# Side-chain swaps in a minibinder against an ASCH domain-containing protein

The target is an ASCH domain-containing protein from Xanthomonadaceae.

Target sequence: MLDPVLRTCGDETGRRRRDNEPPLSPEPTMDQSPAPLLTFVNPQFHAGRNLSVRRGSRWHGVAQARLQLPPGVPEITVPLTTQLRHFNTLTAADLADEHDPSCRTPEGLLAVLQQIYPGFQADETVTLVHFQMD

Starting minibinder: SLYRDLRRQLLPAFRYAENRHRAVEAASDMIDDFADQAARRGERREAERGIIDLYNELKRRGLISRLEQVQIDQLIEDAREQYLRQ

Predicted complex (target, then binder):
């Protein structure tokens, strides 16, 4: 990896047209972007409510996602409901539907987040990403 | 830079993580965010090259398992299609 950033002088702001698009006009927009991919390593979703807690606010307001499933299993698209919370307000009841058993308590979730994200602080914002499975 | 920040976060996630499932989930979020920001800055080519180079580094150093490689391949291709291809 000699030079991962070779040019930055061109500023093609392709995202700008999304800021100006009408929200509910599917045919004129011709939106070629699929819903974002929500990754799960060993998803064992259960019928009904499921939860994934993600650092920050990237997922907040995302209306639907494609769920990455194990290799060989086709992805599915589900609607999302998202909620921003400060991590330190979470209780085990808030986390009961987390897909990862080690993350169904605030203590377990904190340990995992701090191992993955050096410097994660308990007062940070997380997004509770809720979705339904049939 | 965004690339250097991504690399600084991603390598430790795989080198030291005991919870491998959460490491891959976090990598997906990190890569998507990086690709989205790069697209907004008009840096798509550089970001794509950097993501591929970083992934190849993870493979060379033995930092990701065969299963993780399959999953990360898929999420990288998705990020390329969603944010970096125009």
């Amino acid at each position: 990896m000699l030079d991962p950033v070779l040019r930055t002088c061109g500023d093609e702001t392709g995202r700008r047209r999304r800021d100006n698009e009408p929200p509910l006009s599917p045919e004129p927009t011709m939106d070629q972007s699929p819903a974002p991919l929500l990754t799960f390593v060993n998803p064992q979703f259960h019928a009904g409510r499921n939860l994934s807690v993600r650092r920050g606010s990237r997922w907040h307001g995302v209306a639907q996602a494609r769920l990455q499933l194990p290799p060989g299993v086709p992805e599915i698209t589900v609607p999302l409901t998202t909620q921003l919370r400060h991590f330190n307000t979470l209780t085990a009841a808030d986390l009961a539907d987390e897909h990862d058993p080690s993350c169904r308590t605030p203590e377990g979730l904190l340990a995992v987040l701090q191992q993955i994200y050096p410097g994660f602080q308990a007062d940070e914002t997380v997004t509770l990403v809720h979705f339904q499975m049939d | 830079s965004l690339y250097r920040d991504l690399r600084r976060q991603l390598l430790p996630a795989f080198r030291y993580a005991e919870n491998r499932h959460r490491a891959v989930e976090a990598a997906s979020d990190m890569i998507d965010d990086f690709a989205d920001q790069a697209a907004r800055r008009g840096e798509r080519r550089e970001a794509e090259r950097g993501i591929i180079d970083l992934y190849n580094e993870l493979k060379r150093r033995g930092l990701i398992s065969r299963l993780e490689q399959v999953q990360i391949d898929q999420l990288i291709e998705d990020a390329r299609e969603q944010y970096l291809r125009q």

Every structure here, and every gain, loss or tie, is computed rather than measured.

## 1. Glu46Gly

Binder Glu46, in helix 3, has no lasting contact with the target. Under Glu46Gly, predicted affinity moves downward, and the starting design remains the incumbent. The candidate has no reliable pose. Glycine's flexibility may destabilize the helix, which can matter even away from the interface.

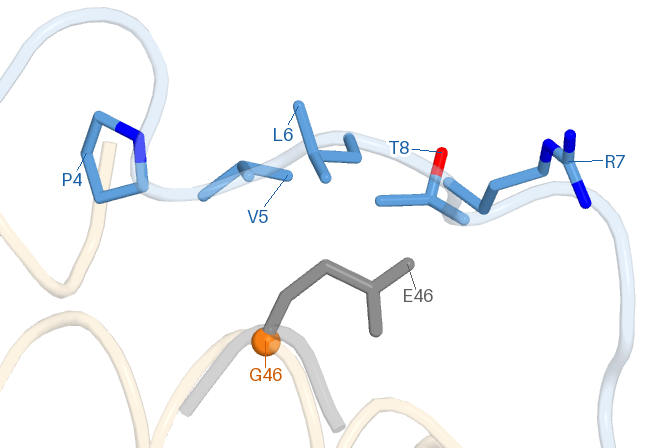
Glu46Gly laid onto the incumbent's pose, with the old side chain gray, the new residue orange and target Pro4 through Thr8 blue. Throughout, dashed lines are the polar contacts of just the one model drawn; some don't hold up in repeat predictions, and the text doesn't count them.

## 2. Ala26Val

Binder Ala26, in helix 2, rests against target Ile116 and Tyr117. Swapping in valine is expected to leave a weaker binder. Its placement is uncertain, but the branched side chain probably needs more room than this spot offers.

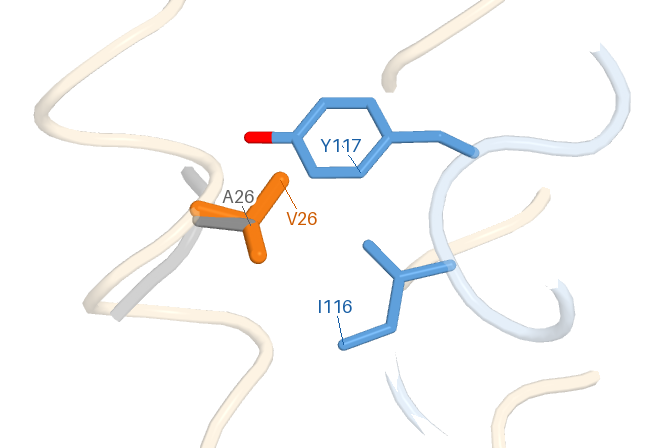
Ala26Val beside target Ile116 and Tyr117.

## 3. Asp29His

Binder Asp29, in helix 2, forms a salt bridge with target Arg54 and a hydrogen bond with Trp59. Applied to the incumbent, Asp29His is predicted to disfavor binding. No dependable pose emerges, though a mostly neutral histidine would presumably forfeit the charge pairing.

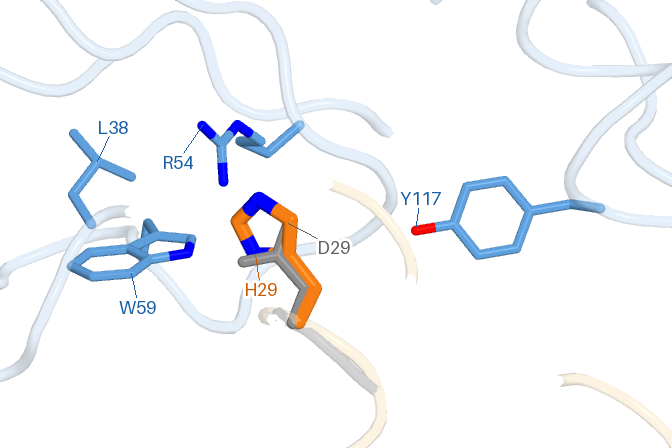
Asp29His laid onto the incumbent's pose, near target Arg54, Trp59 and Tyr117.

## 4. Asp29Thr

Threonine now replaces the same aspartate, the partner of target Arg54 and Trp59. Modelled binding is down against the incumbent, and the pose is unresolved. Since a small polar residue and a larger ring both fall short, the negative charge seems to matter.

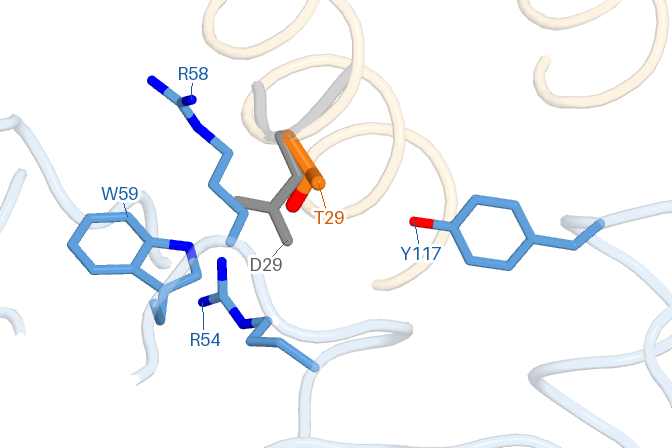
Asp29Thr laid onto the incumbent's pose, near target Arg54, Arg58 and Trp59.

## 5. His21Ala

Binder His21, early in helix 2, lies against target Val41 and Asn42. The predicted affinity of the His21Ala candidate comes out far ahead, and it becomes the incumbent.

Ala21 keeps only the Val41 contact. Binder Glu25 now also touches target Thr39, while binder Arg22 leaves target Cys103. Removing the ring may relieve crowding, and alanine also favors a helix, so a smaller residue can be worth more than an extra contact.

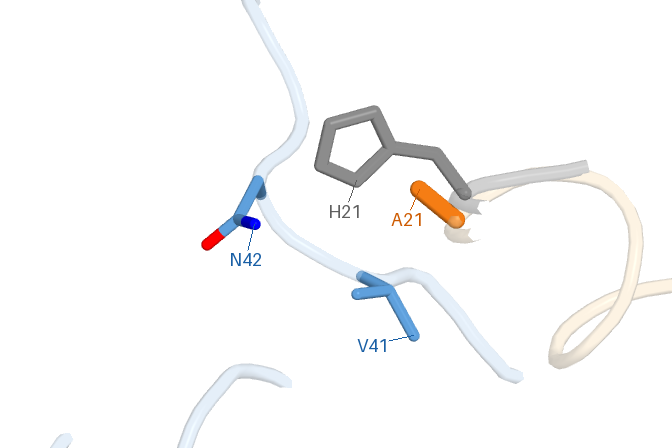
His21Ala beside target Val41 and Asn42.

## 6. Arg22Tyr

Binder Arg22, in helix 2, pairs with target Glu98, hydrogen-bonds to the Val53 backbone and touches Val112. Under Arg22Tyr, computed affinity moves sharply downward.

Tyr22 meets target Cys103, Val112 and Ile116 in a shifted pose, while binder Pro12 and Glu25 lose target Pro118 and Thr39, respectively. Hydrophobic contact apparently cannot repay the loss of arginine's polar bonds.

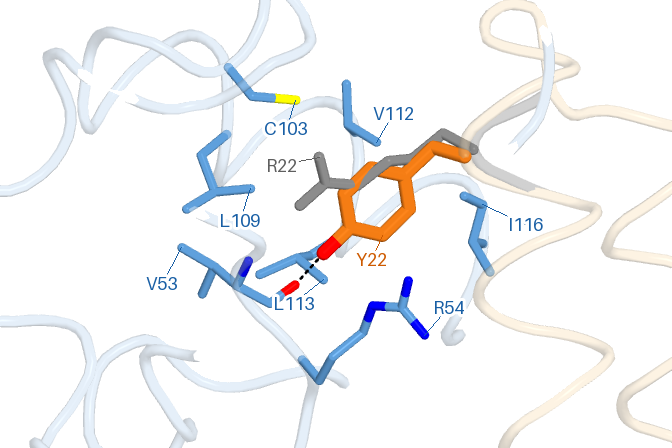
Arg22Tyr among target Val53, Cys103, Val112 and Ile116.

## 7. Arg22Phe

Phenylalanine replaces the same arginine, which engages target Glu98, Val53 and Val112. This swap is predicted to leave a much weaker binder. The candidate cannot be placed with confidence, but its ring offers neither charge nor hydrogen bonds, a likely handicap beside acidic target residues.

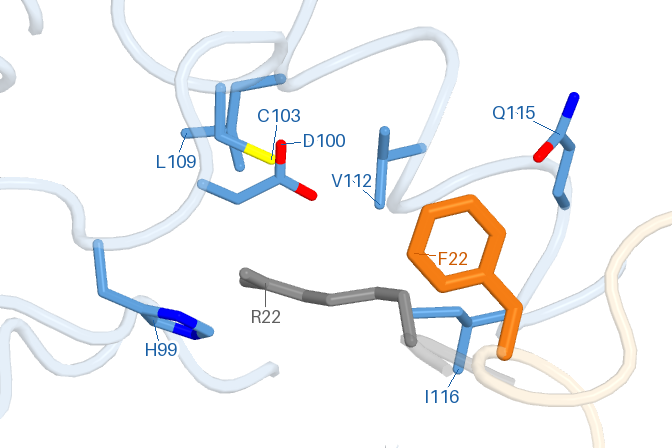
Arg22Phe among target Asp100, Cys103, Val112 and Ile116.

## 8. Ala13Met

Binder Ala13, in helix 1, touches target Ile116. Applied to the incumbent, Ala13Met favors predicted binding and is carried forward alongside His21Ala.

Met13 still meets Ile116, and its longer, flexible side chain may cover that hydrophobic residue better. Binder Glu25, Asp32 and Gln82 gain contacts with target Val41, Arg58 and Arg66, respectively. Binder Pro12 loses its packing, and Glu18 and Asn19 lose hydrogen bonds, so the benefit may reflect a wider adjustment.

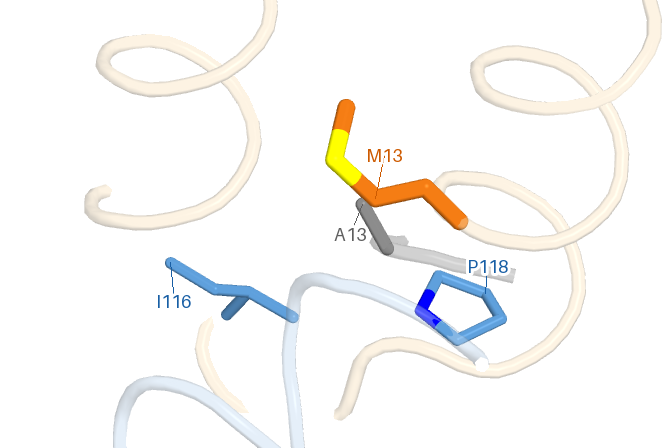
Ala13Met beside target Ile116 and Pro118.

## 9. Gln74Arg

In the incumbent, Gln74 of helix 4 has no consistent target partner. With Gln74Arg on the binder, modelled binding is flat, and the swap is not kept. Arg74 only grazes target Gln68, probably too lightly to matter.

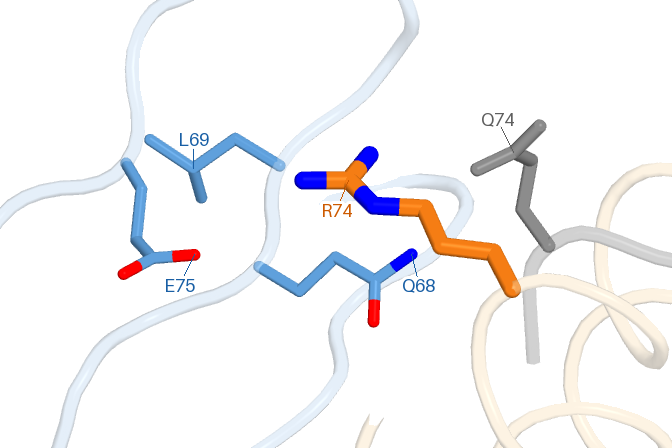
Gln74Arg near target Gln68, Leu69 and Glu75.

## 10. Arg22Lys

Binder Arg22 now pairs with target Asp100 and leans on Val112 and Ile116. The predicted affinity of the Arg22Lys candidate comes out behind.

Lys22 pairs with target Glu98 and touches Asp100, Cys103 and Val112. The binder shifts, gaining hydrogen bonds through Glu18 and Asn19 but losing Glu25's hold on target Thr39 and Val41. Positive charge seems to soften the penalty seen with aromatic rings, without replacing arginine's reach and broad guanidinium group.

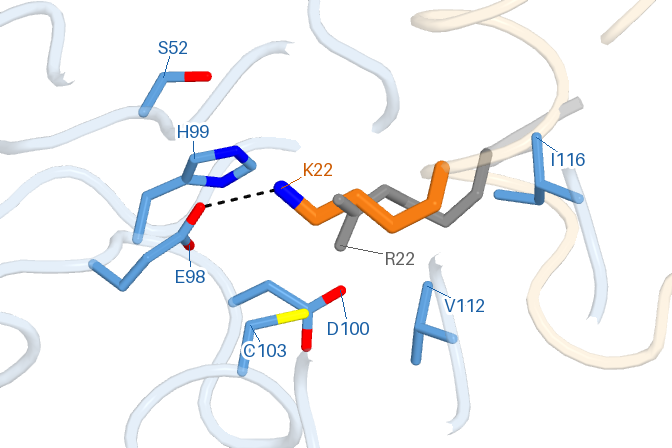
Arg22Lys among target Glu98, Asp100, Cys103 and Val112.

## 11. Asp78Trp

Binder Asp78, in helix 4, touches target Leu37 and forms a salt bridge with Arg66. Under Asp78Trp, expected affinity moves downward.

Trp78 spreads over target Ala35, Pro36, Leu37 and Arg66 as the pose changes. The salt bridge disappears, as do binder Gln82's hydrogen bond to Arg66 and binder Asp33's packing against target Arg58. The polar pairings were plausibly worth more than the added surface.

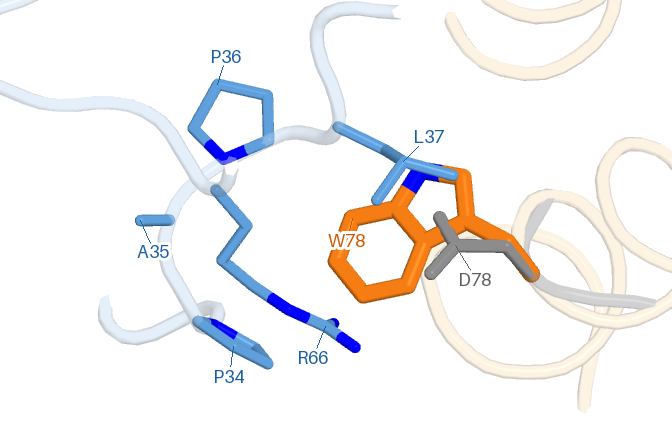
Asp78Trp near target Ala35, Pro36, Leu37 and Arg66, with the old binder laid onto the new pose.

## 12. Arg22Phe

This swap returns with Met13 present and binder Arg22 contacting target Asp100, Val112 and Ile116. Swapping in phenylalanine is again predicted to leave a far weaker binder, with no trustworthy pose. The need for charge appears to persist in this background.

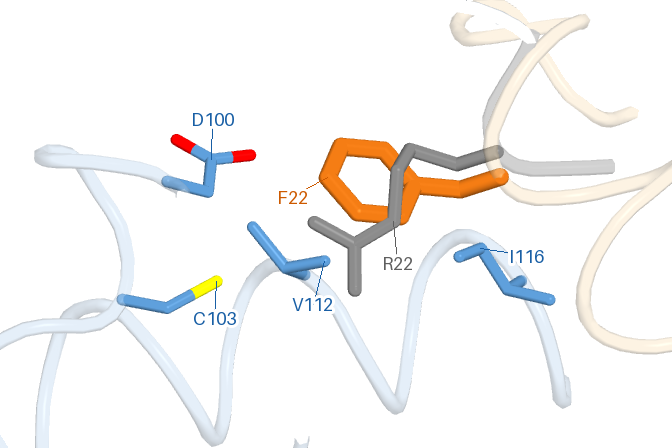
Arg22Phe beside target Asp100, Cys103, Val112 and Ile116.

## 13. Ala26Ile

The incumbent's Ala26 sits against target Tyr117. Applied here, Ala26Ile strongly disfavors modelled binding. The pose is uncertain, but together with valine, the result suggests that helix 2 approaches the target too closely to admit a branched side chain.

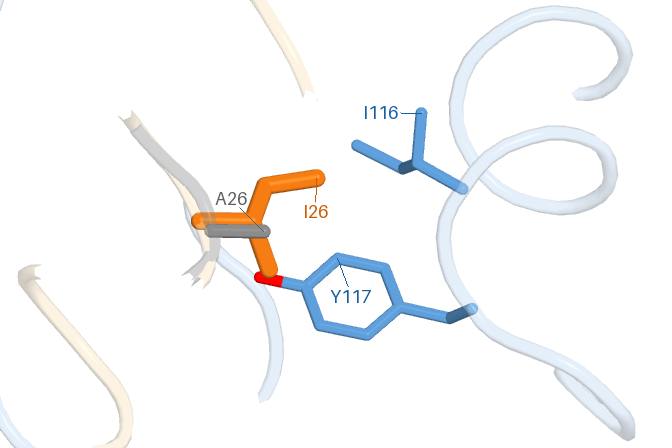
Ala26Ile laid onto the incumbent's pose, beside target Ile116 and Tyr117.

## 14. Glu25Asn

Binder Glu25, in helix 2, lies along target Thr39, Phe40 and Val41 and hydrogen-bonds to the Val41 backbone. With Glu25Asn, predicted binding is far down against the incumbent. No convincing pose results. Shorter and uncharged, asparagine probably cannot span the same contacts.

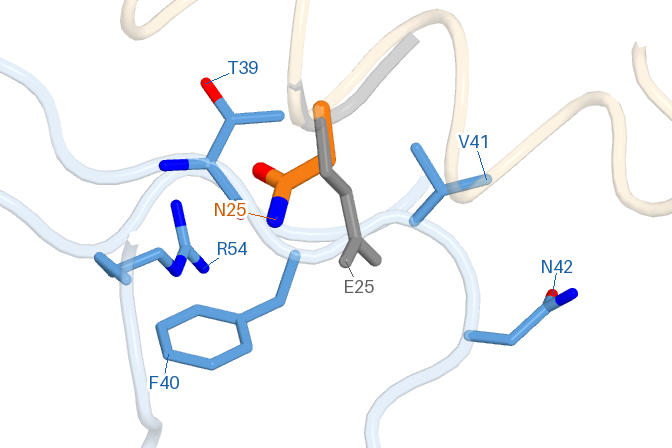
Glu25Asn laid onto the incumbent's pose, near target Thr39, Phe40, Val41 and Arg54.

## 15. Gln82Met

Binder Gln82, in helix 4, hydrogen-bonds to target Arg66 and the Pro34 backbone. The computed affinity of the Gln82Met candidate comes out even, so glutamine stays. In an altered pose, Met82 rests on target Pro34, Ala35 and Pro36, apparently trading hydrogen bonds for packing of similar value.

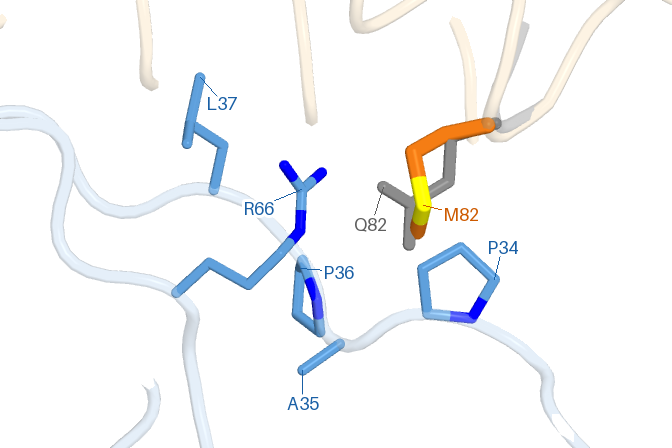
Gln82Met beside target Pro34, Ala35, Pro36 and Arg66.

## 16. Gln71Ser

Binder Gln71, in helix 4, just brushes target Val41. Under Gln71Ser, predicted affinity moves steeply downward.

The binder repositions, and target Gln68 gains a backbone hydrogen bond with binder Ser71 and a hydrogen bond with binder Gln74. Binder Gln82 loses its bond to target Arg66. These changes do not explain so large a drop.

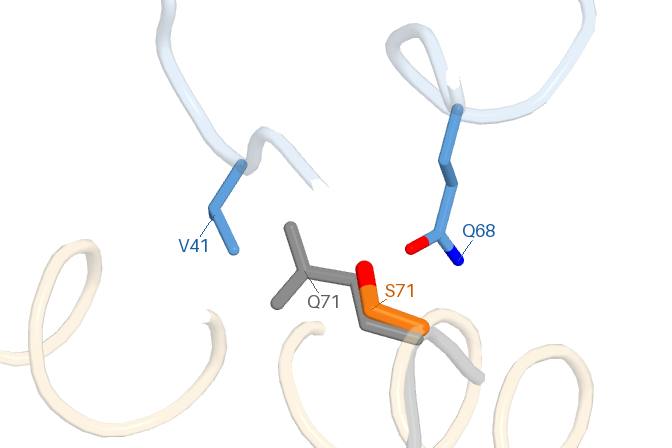
Gln71Ser near target Val41 and Gln68, with the old binder laid onto the new pose.

## 17. Glu18Thr

Binder Glu18, in the loop between helices 1 and 2, makes only glancing contact with target Gln115. Swapping in threonine is expected to give a stronger binder, and this candidate becomes the incumbent.

Thr18 and target Gln115 form a hydrogen bond between their backbones, and the adjusted pose pairs binder Glu25 with target Arg54. Because the bond at position 18 uses no side-chain atoms, threonine may help by shaping the loop.

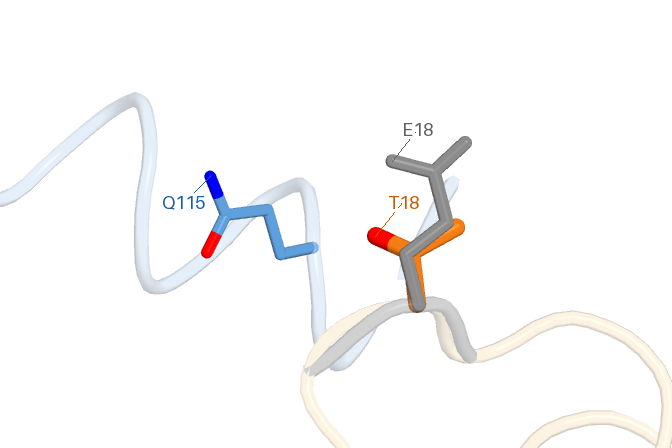
Glu18Thr beside target Gln115, with the old binder laid onto the new pose.

## 18. Gln71Leu

Binder Gln71 still only skims target Val41. Applied to the incumbent, Gln71Leu is predicted to be binding-neutral and is not adopted. The pose shifts, and Leu71 finds no stable partner. Since leucine is tolerated and serine is not, size may matter more than polarity here.

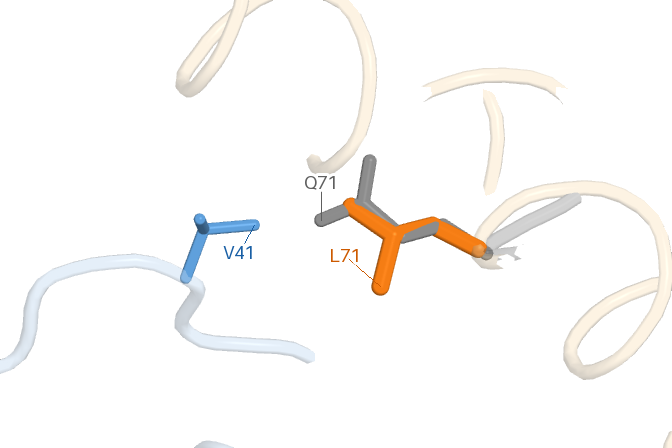
Gln71Leu near target Val41.

## The resulting design

The best design carries Ala13Met, Glu18Thr and His21Ala. It is predicted to bind far better than the start, with a confidently modelled interface.

Final sequence: SLYRDLRRQLLPMFRYATNRARAVEAASDMIDDFADQAARRGERREAERGIIDLYNELKRRGLISRLEQVQIDQLIEDAREQYLRQ

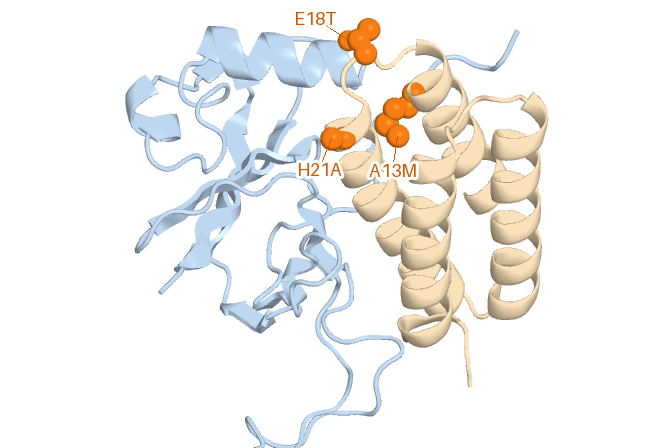
The final complex, with the target pale blue, the binder pale orange and the side chains of Met13, Thr18 and Ala21 as orange spheres.

## What this target wants

The predictions favor an interface carried by binder helix 2, with complementary charges: Arg22 for the target's acidic Glu98 and Asp100 region, Glu25 and Asp29 for target Arg54, and Asp32 for target Arg58. On helix 4, Asp78 adds a pairing with target Arg66.

They also favor small alanines at binder positions 21 and 26, facing target Val41 and Tyr117, a longer hydrophobic methionine at 13 against target Ile116, and threonine at 18, where the backbone meets target Gln115.

In the binder, they argue against replacing Arg22, even with lysine, neutralizing positions 25, 29 or 78, adding branched bulk at 26, shrinking 71 to serine, or putting glycine at 46. Leu71, Arg74 and Met82 are tolerated but bring no predicted gain.